# Editing a minibinder against a Panacea domain-containing protein

The target is a Panacea domain-containing protein from Shouchella, and the sequence used may be just one domain of it. The binding site is largely helical, with a few neighboring loops. All structures and binding outcomes described here are computed, and none has been measured.

Target sequence: MQRLAEHVIAVANNNQQDVTNLQLQKAMFITLGLHLREQNGIDDLARQLDSEASFARWKYGPVVESEYYKYNRFGSRPIENPFASQVTELDYLNNNIIRLLEMDPFALVQFTHELRSWEKYEREILEGGYVPHYTLEEIFEDFRNER

Starting binder, 94 residues: GMSDRQMFGRLAKPAAESAEELVRLLAANVRTGRERRQVRELRRILRDLRAALRRADADPDSDDHEEEVRRAARAFRNFLGRNLDVYDAFLASL

Predicted complex (target, then binder):
Amino acid sequence: MQRLAEHVIAVANNNQQDVTNLQLQKAMFITLGLHLREQNGIDDLARQLDSEASFARWKYGPVVESEYYKYNRFGSRPIENPFASQVTELDYLNNNIIRLLEMDPFALVQFTHELRSWEKYEREILEGGYVPHYTLEEIFEDFRNER
Amino acid sequence: GMSDRQMFGRLAKPAAESAEELVRLLAANVRTGRERRQVRELRRILRDLRAALRRADADPDSDDHEEEVRRAARAFRNFLGRNLDVYDAFLASL
Repeated sequence: MQRLAEHVIAVANNNQQDVTNLQLQKAMFITLGLHLREQNGIDDLARQLDSEASFARWKYGPVVESEYYKYNRFGSRPIENPFASQVTELDYLNNNIIRLLEMDPFALVQFTHELRSWEKYEREILEGGYVPHYTLEEIFEDFRNER
Repeated sequence: GMSDRQMFGRLAKPAAESAEELVRLLAANVRTGRERRQVRELRRILRDLRAALRRADADPDSDDHEEEVRRAARAFRNFLGRNLDVYDAFLASL
């Protein structure tokens, strides 16, 4: 997911928009879900992104842990990464990303909590039990058949 | 599948719920003039967001009402960005 994180940051930079770490994690997840919906399945790009790092299930929704810790030095302040680059295959979602980053991070978190893939592990997440990472199939099912 | 309008409509209701909870937390603990101004501003943002959501719900195909909701949600996001103490307090309360 590292290239997806850079894509979101690059789109924000090019639109003179702030992005915070919690917004980044949720915008990445929702962007991936929208991509899988538009592809009507799991494509090679999605497999490559997931092989870089996959989403974990946190109390605050889906997080790519390596990317979260990479930007943790900013705390709640806007991320600064002027070298972030776009993924050309995701450019058709740039307007969706811009709109996601206009939302407060708590609305984004709550949206992900209402998805079946997070909701089915809610007890284990909140109680500190074992929780597997998201699969691309689970994310695809969330956005294909969203409640 | 779900349209972009439907997806962003689902995001805006949680924004109003979060703003409402945050008003309650801040109002219960007001000690300073600055904190009173924060509560007043947040109440205004919540009022505008609720009103925009009601108009959009009554006329779901209106681009003007969709833009009103987007503007009000952005105002709440921007309030948090200008008030990181409020943002951090809310995050800790979850």

In the starting model, binder helix 1 lies along a hydrophobic surface that includes target Leu34, Leu108 and Phe111. Helix 3 crosses target Arg99 and Glu102 to Asp104, while helix 4 and the tail meet target Tyr60, Ser76 and Phe106. Each mutant is made from the best design so far and compared with it. Edited residues always belong to the binder.

## Glu17→Ala and Phe76→Ile

The mutant with Glu17→Ala and Phe76→Ile is expected to be a weaker binder. In helix 1, Glu17 hydrogen-bonds to target Gln110, which alanine only grazes. In helix 3, Ile76 rests against target Asp104 as phenylalanine does. The binder's N-terminal region also shifts, trading hydrogen bonds to target Arg37 and Asn96 for packing contacts. Lost polar pairing may explain the decline, though the edits cannot be separated. Neither is kept.

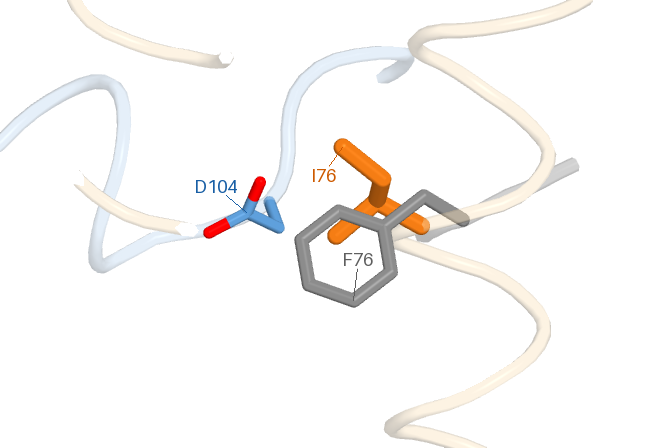
Phe76→Ile beside target Asp104, with the old side chain in gray, the new one in orange and target residues in blue. The close-ups each come from a single predicted structure, whose polar contacts are dashed; the description keeps to bonds found in a majority of the models.

## Leu11→Phe and Arg77→Gln

Combining Leu11→Phe with Arg77→Gln gives a large predicted loss, and both are dropped. The mutant cannot be placed reliably on the target. Leu11, in helix 1, sits among target Met103, Leu108 and Phe111, where a rigid ring may not fit. Arg77, in helix 3, hydrogen-bonds to target Gln23 and the Asp18 backbone, which the shorter glutamine may not reach. This mutant alone cannot tell these possibilities apart.

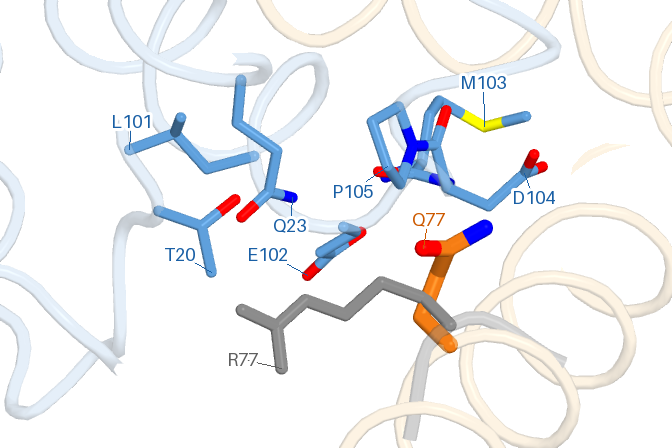
Arg77→Gln, overlaid on the earlier design's pose, near target Gln23 and Glu102 to Asp104.

## Asp88→Leu

With Asp88→Leu, predicted affinity is much lower and the binding geometry becomes uncertain. Asp88, in helix 4, hydrogen-bonds to target Ser76. A leucine side chain cannot make that bond, which suggests that this spot needs a polar partner. Aspartate stays.

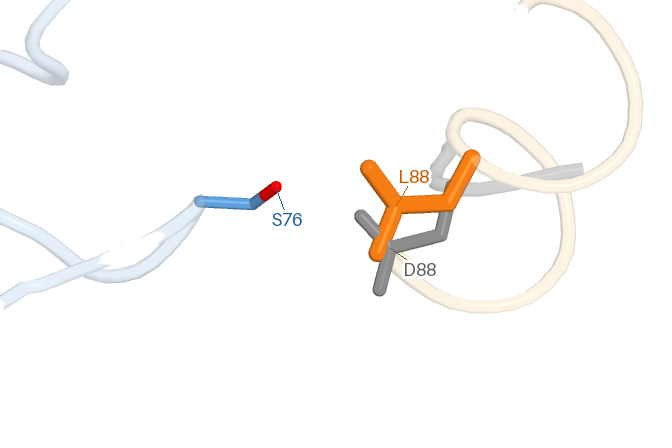
Asp88→Leu, overlaid on the earlier design's pose, beside target Ser76.

## Asp4→Tyr and Leu94→Val

Asp4→Tyr together with Leu94→Val is expected to make a far weaker binder. Asp4, in helix 1, forms a salt bridge with target Arg37 and a hydrogen bond with Asn96; tyrosine gives up both and leans on target Arg99. Nearby, binder Met2 loses its backbone bond to Arg37, and binder Phe8 leaves target Arg99 and Leu100. At the C-terminus, the shorter Val94 retains target Lys59 and Tyr60 but loses Phe106. Either end could be responsible, and both edits are discarded.

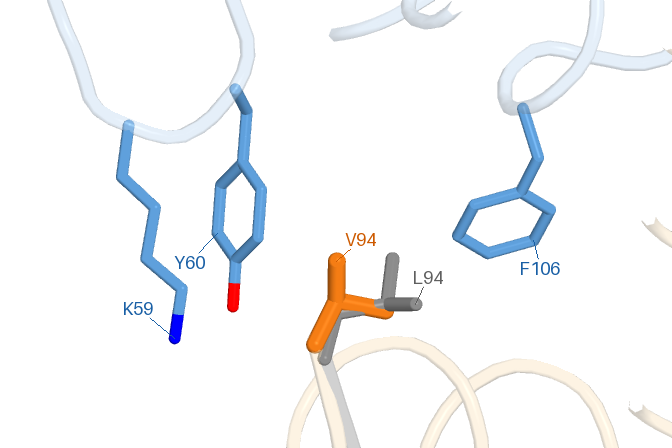
Leu94→Val with target Lys59, Tyr60 and Phe106.

## Tyr87→Trp

Tyr87→Trp sharply lowers predicted affinity and is not retained. In helix 4, Tyr87 nestles against target Ser76, Pro105 and Phe106. The mutant has no dependable modelled placement, plausibly because the larger indole is too bulky for this space.

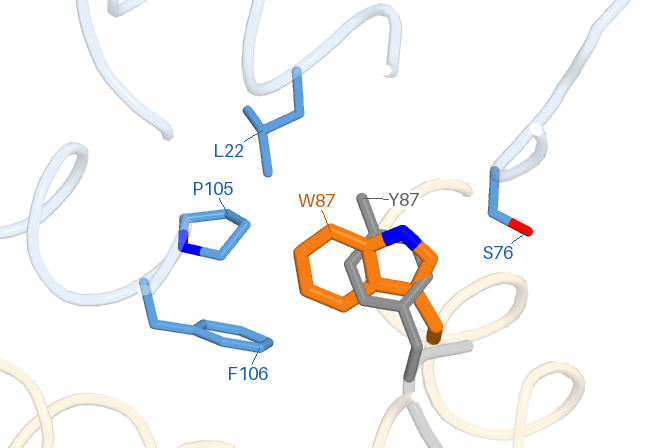
Tyr87→Trp among target Leu22, Ser76, Pro105 and Phe106.

## Arg74→Lys

Arg74→Lys brings a predicted gain and becomes the best design so far. At this helix 3 position, both side chains lie against target Glu102 and form a salt bridge with it. The positive charge is conserved, and the contacts do not explain the improvement.

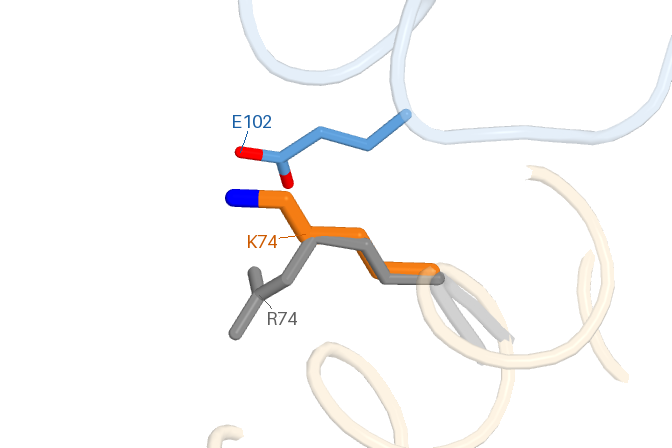
Arg74→Lys beside target Glu102.

## Arg10→Lys and Leu91→Phe

The mutant carrying Arg10→Lys and Leu91→Phe is expected to be a stronger binder, and both edits are carried forward. In helix 1, Lys10 stays against target Phe111 and reaches Arg147, but lacks arginine's salt bridge to Glu114. In helix 4, Leu91 touches only target Phe106 in the preceding model, whereas Phe91 also meets Tyr60, which binder Leu94 releases. A ring is chemically suited to these aromatic neighbors, but the gain cannot be assigned to either edit.

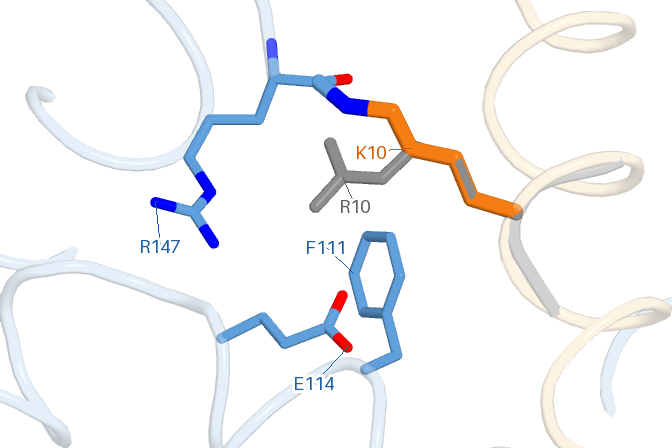
Arg10→Lys with target Phe111, Glu114 and Arg147.

## Ser18→Thr

A large predicted loss follows Ser18→Thr, so serine stays. Ser18, in helix 1, only brushes target Phe106, yet the mutant cannot be positioned with confidence. So slight a contact does not explain the result. Threonine's branched side chain might crowd its neighbors or strain the helix.

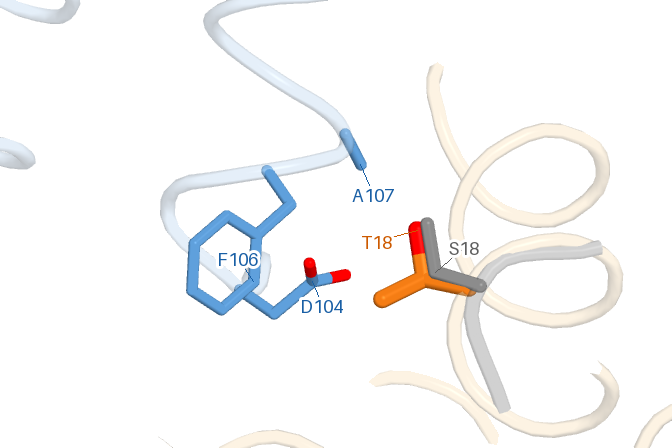
Ser18→Thr, overlaid on the earlier design's pose, near target Asp104, Phe106 and Ala107.

## Pro14→Leu and Leu94→Gln

Predicted affinity is higher with Pro14→Leu and Leu94→Gln, and both join the best design so far. Pro14, in helix 1, contacts target Ala107 and Gln110; leucine also reaches Phe111 and restores a backbone NH, which may steady the helix. At the C-terminus, Gln94 keeps leucine's contact with target Phe106 and recovers a backbone hydrogen bond to Lys59.

Elsewhere, binder Gly1 gains a backbone bond with target Arg144, binder Lys10 pairs with target Glu114, and binder Met2 leaves target Phe111. Each edit's share of the gain is unknown.

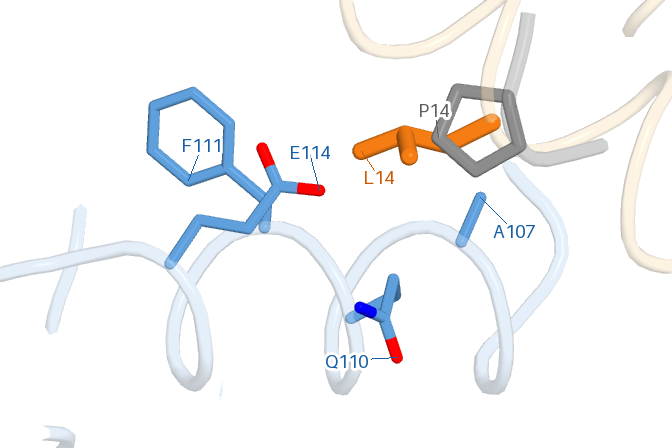
Pro14→Leu with target Ala107, Gln110, Phe111 and Glu114.

## Arg77→Leu

Arg77→Leu leaves predicted affinity about the same and is not adopted. In helix 3, leucine covers target Glu102, Met103 and Asp104 as arginine does. The hydrogen bond to target Gln23 disappears, as does the salt bridge from binder Lys74 to target Glu102. Covering this surface appears to matter more than those polar bonds.

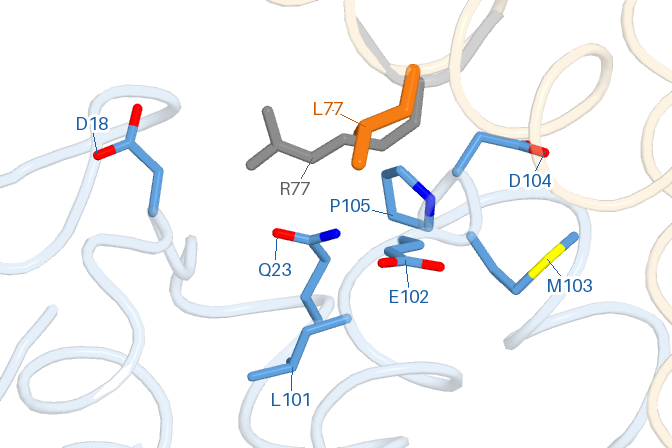
Arg77→Leu near target Gln23, Glu102, Met103 and Asp104.

## Phe8→Leu and Ala73→Phe

The Phe8→Leu and Ala73→Phe mutant is expected to be a much weaker binder, and neither edit is kept. Phe8, in helix 1, spans target Asn96, Arg99 and Leu100, while Ala73, in helix 3, sits against target Met103. No trustworthy arrangement emerges for the mutant. Leucine may leave a gap, the new ring may collide with Met103, or both.

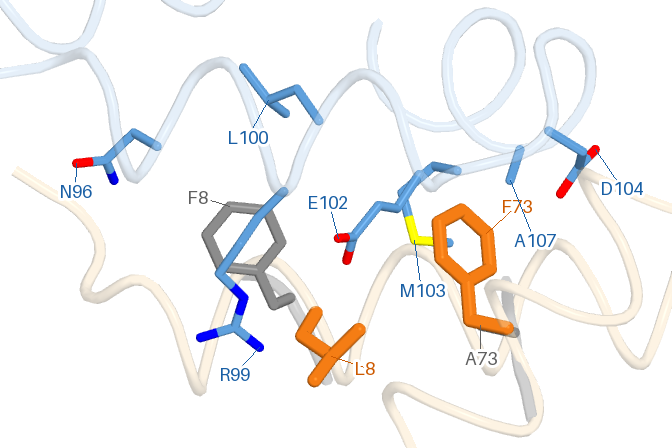
Phe8→Leu and Ala73→Phe, overlaid on the earlier design's pose, near target Asn96, Arg99, Leu100 and Met103.

## Phe91→Ser

Phe91→Ser causes no clear predicted gain or loss, and phenylalanine stays. In the best design so far, this helix 4 ring touches target Leu22, Tyr60 and Phe106; serine retains only Phe106. The extra contacts therefore seem dispensable, which cautions against crediting the ring for the earlier gain.

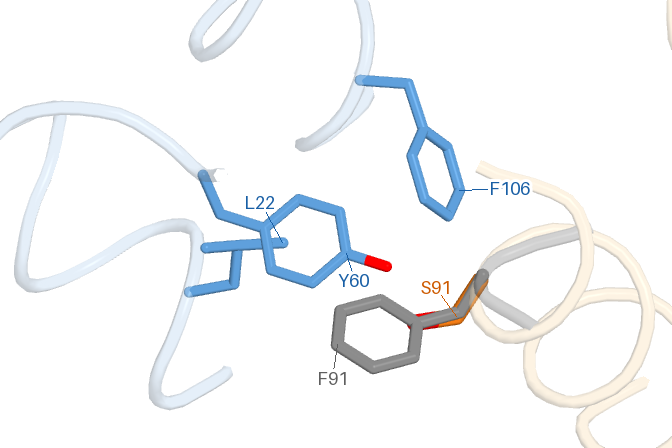
Phe91→Ser with target Leu22, Tyr60 and Phe106.

## Lys10→Ile and Leu14→Gln

With Lys10→Ile and Leu14→Gln, both in helix 1, predicted affinity is essentially unchanged. Ile10 remains against target Phe111 but cannot form lysine's salt bridge with Glu114. Gln14 preserves leucine's contacts with target Ala107, Gln110 and Phe111, and adds hydrogen bonds to Glu114 and the Phe111 backbone. Binder Met2 also returns to Phe111. The new bonds may offset the lost charge pair. The edits are not carried forward.

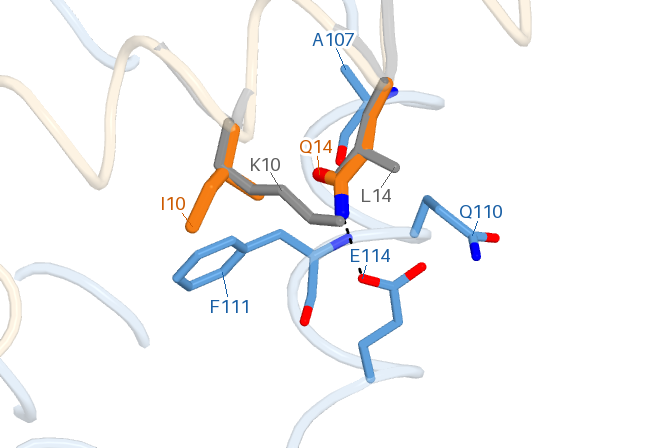
Leu14→Gln and Lys10→Ile with target Ala107, Gln110, Phe111 and Glu114.

## Tyr87→Phe and Phe91→Asn

Tyr87→Phe with Phe91→Asn is expected to bind about as well as the best design so far, which stands. In helix 4, Phe87 keeps tyrosine's contacts with target Ser76, Pro105 and Phe106, so the hydroxyl appears unnecessary. Given the tryptophan result, ring size probably matters more. Asn91 still touches target Phe106, but exchanges packing against Leu22 and Tyr60 for a backbone hydrogen bond to Tyr60.

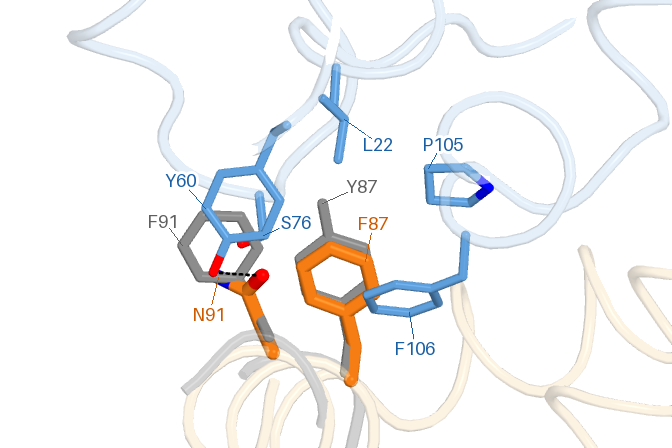
Tyr87→Phe and Phe91→Asn among target Leu22, Tyr60, Ser76, Pro105 and Phe106.

## Lys74→Arg and Leu84→Pro

Predicted affinity holds roughly level with Lys74→Arg and Leu84→Pro, and neither is adopted. In helix 3, arginine keeps the salt bridge to target Glu102. In helix 4, proline nearly loses leucine's contact with target Ser76, suggesting that this contact contributes little. Lysine's earlier advantage is not evident here, though the second edit clouds the comparison.

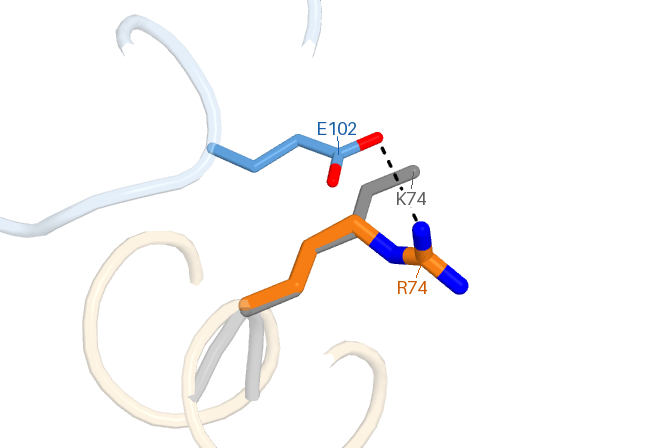
Lys74→Arg beside target Glu102.

## Arg77→Gln and Phe90→Tyr

The Arg77→Gln and Phe90→Tyr mutant is comparable in predicted affinity and is set aside. In helix 3, Gln77 loses the hydrogen bond to target Gln23 but still covers Glu102 to Asp104. In helix 4, Tyr90 keeps a ring against target Phe106, although binder Gln94 moves off that residue. Tolerance of Gln77 here points to Leu11→Phe as the likelier cause of the earlier large loss, with the caveat that the surrounding sequence differs.

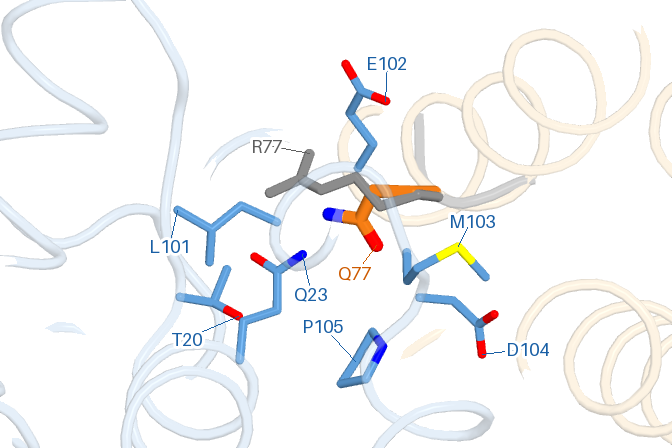
Arg77→Gln near target Gln23, Glu102, Met103 and Asp104.

## Lys74→Leu

Lys74→Leu makes little difference to predicted affinity, and lysine is retained. Leucine still lies against target Glu102 from helix 3, but has no charge to pair with it. This salt bridge seems optional, perhaps because binder Arg70 also pairs with Glu102.

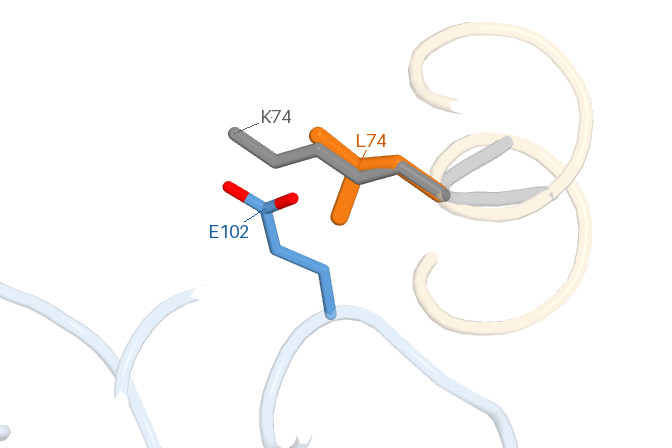
Lys74→Leu beside target Glu102.

## Phe91→Glu

For Phe91→Glu, predicted affinity is about the same, and the edit is not kept. Glu91 touches target Phe106 and forms a backbone hydrogen bond to Tyr60, but loses the ring's packing against Leu22 and Tyr60. Binder Gln94 also leaves Phe106. As with serine and asparagine, this helix 4 position seems to accept a polar side chain.

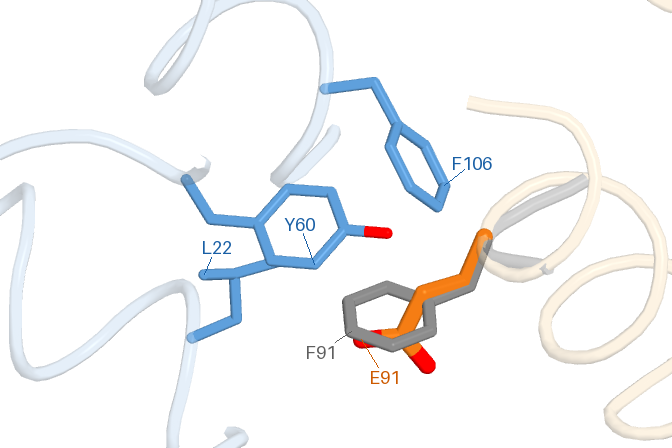
Phe91→Glu with target Leu22, Tyr60 and Phe106.

## The final design

The best design overall carries Arg10→Lys, Pro14→Leu, Arg74→Lys, Leu91→Phe and Leu94→Gln. It is expected to be a far stronger binder than the starting design, and its interface is modelled with confidence.

Final sequence: GMSDRQMFGKLAKLAAESAEELVRLLAANVRTGRERRQVRELRRILRDLRAALRRADADPDSDDHEEEVRRAAKAFRNFLGRNLDVYDAFFASQ

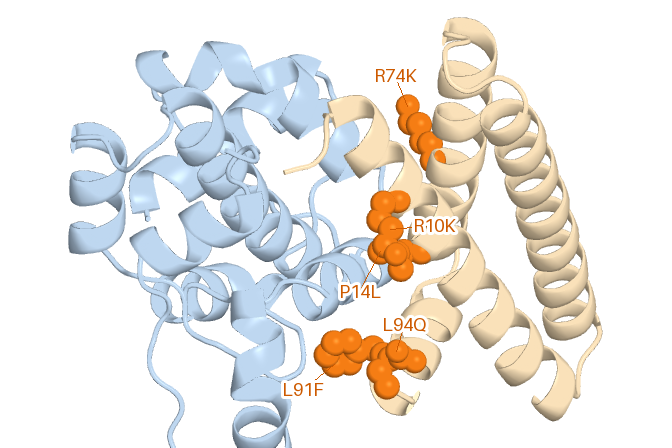
The whole final complex, with the target in pale blue, the binder in pale orange and side chains that differ from the start as orange spheres.

## What this target wants from a binder

The predictions favor hydrophobic coverage of target Leu100, Met103, Leu108 and Phe111 by binder Met7, Phe8, Leu11 and Ala73. Leucine or glutamine at binder position 14 extends that coverage over Phe111. Around target Pro105 and Phe106, they favor tyrosine or phenylalanine at binder position 87, supported by Leu80 and a ring at 90.

The clearest polar preference is binder Asp88 facing target Ser76. Binder Asp4, paired with target Arg37 and Asn96, also seems worth keeping, although it is never edited alone. Binder positions 10, 74, 77 and 91 are more permissive, accepting the loss of a charge or ring with little predicted change.

The predictions argue against tryptophan at binder position 87, leucine at 88 and threonine at 18. On less certain evidence from paired edits, they also disfavor bulky rings at 4, 11 and 73, smaller side chains at 8 and 17, and branching close to the backbone at 76 and 94.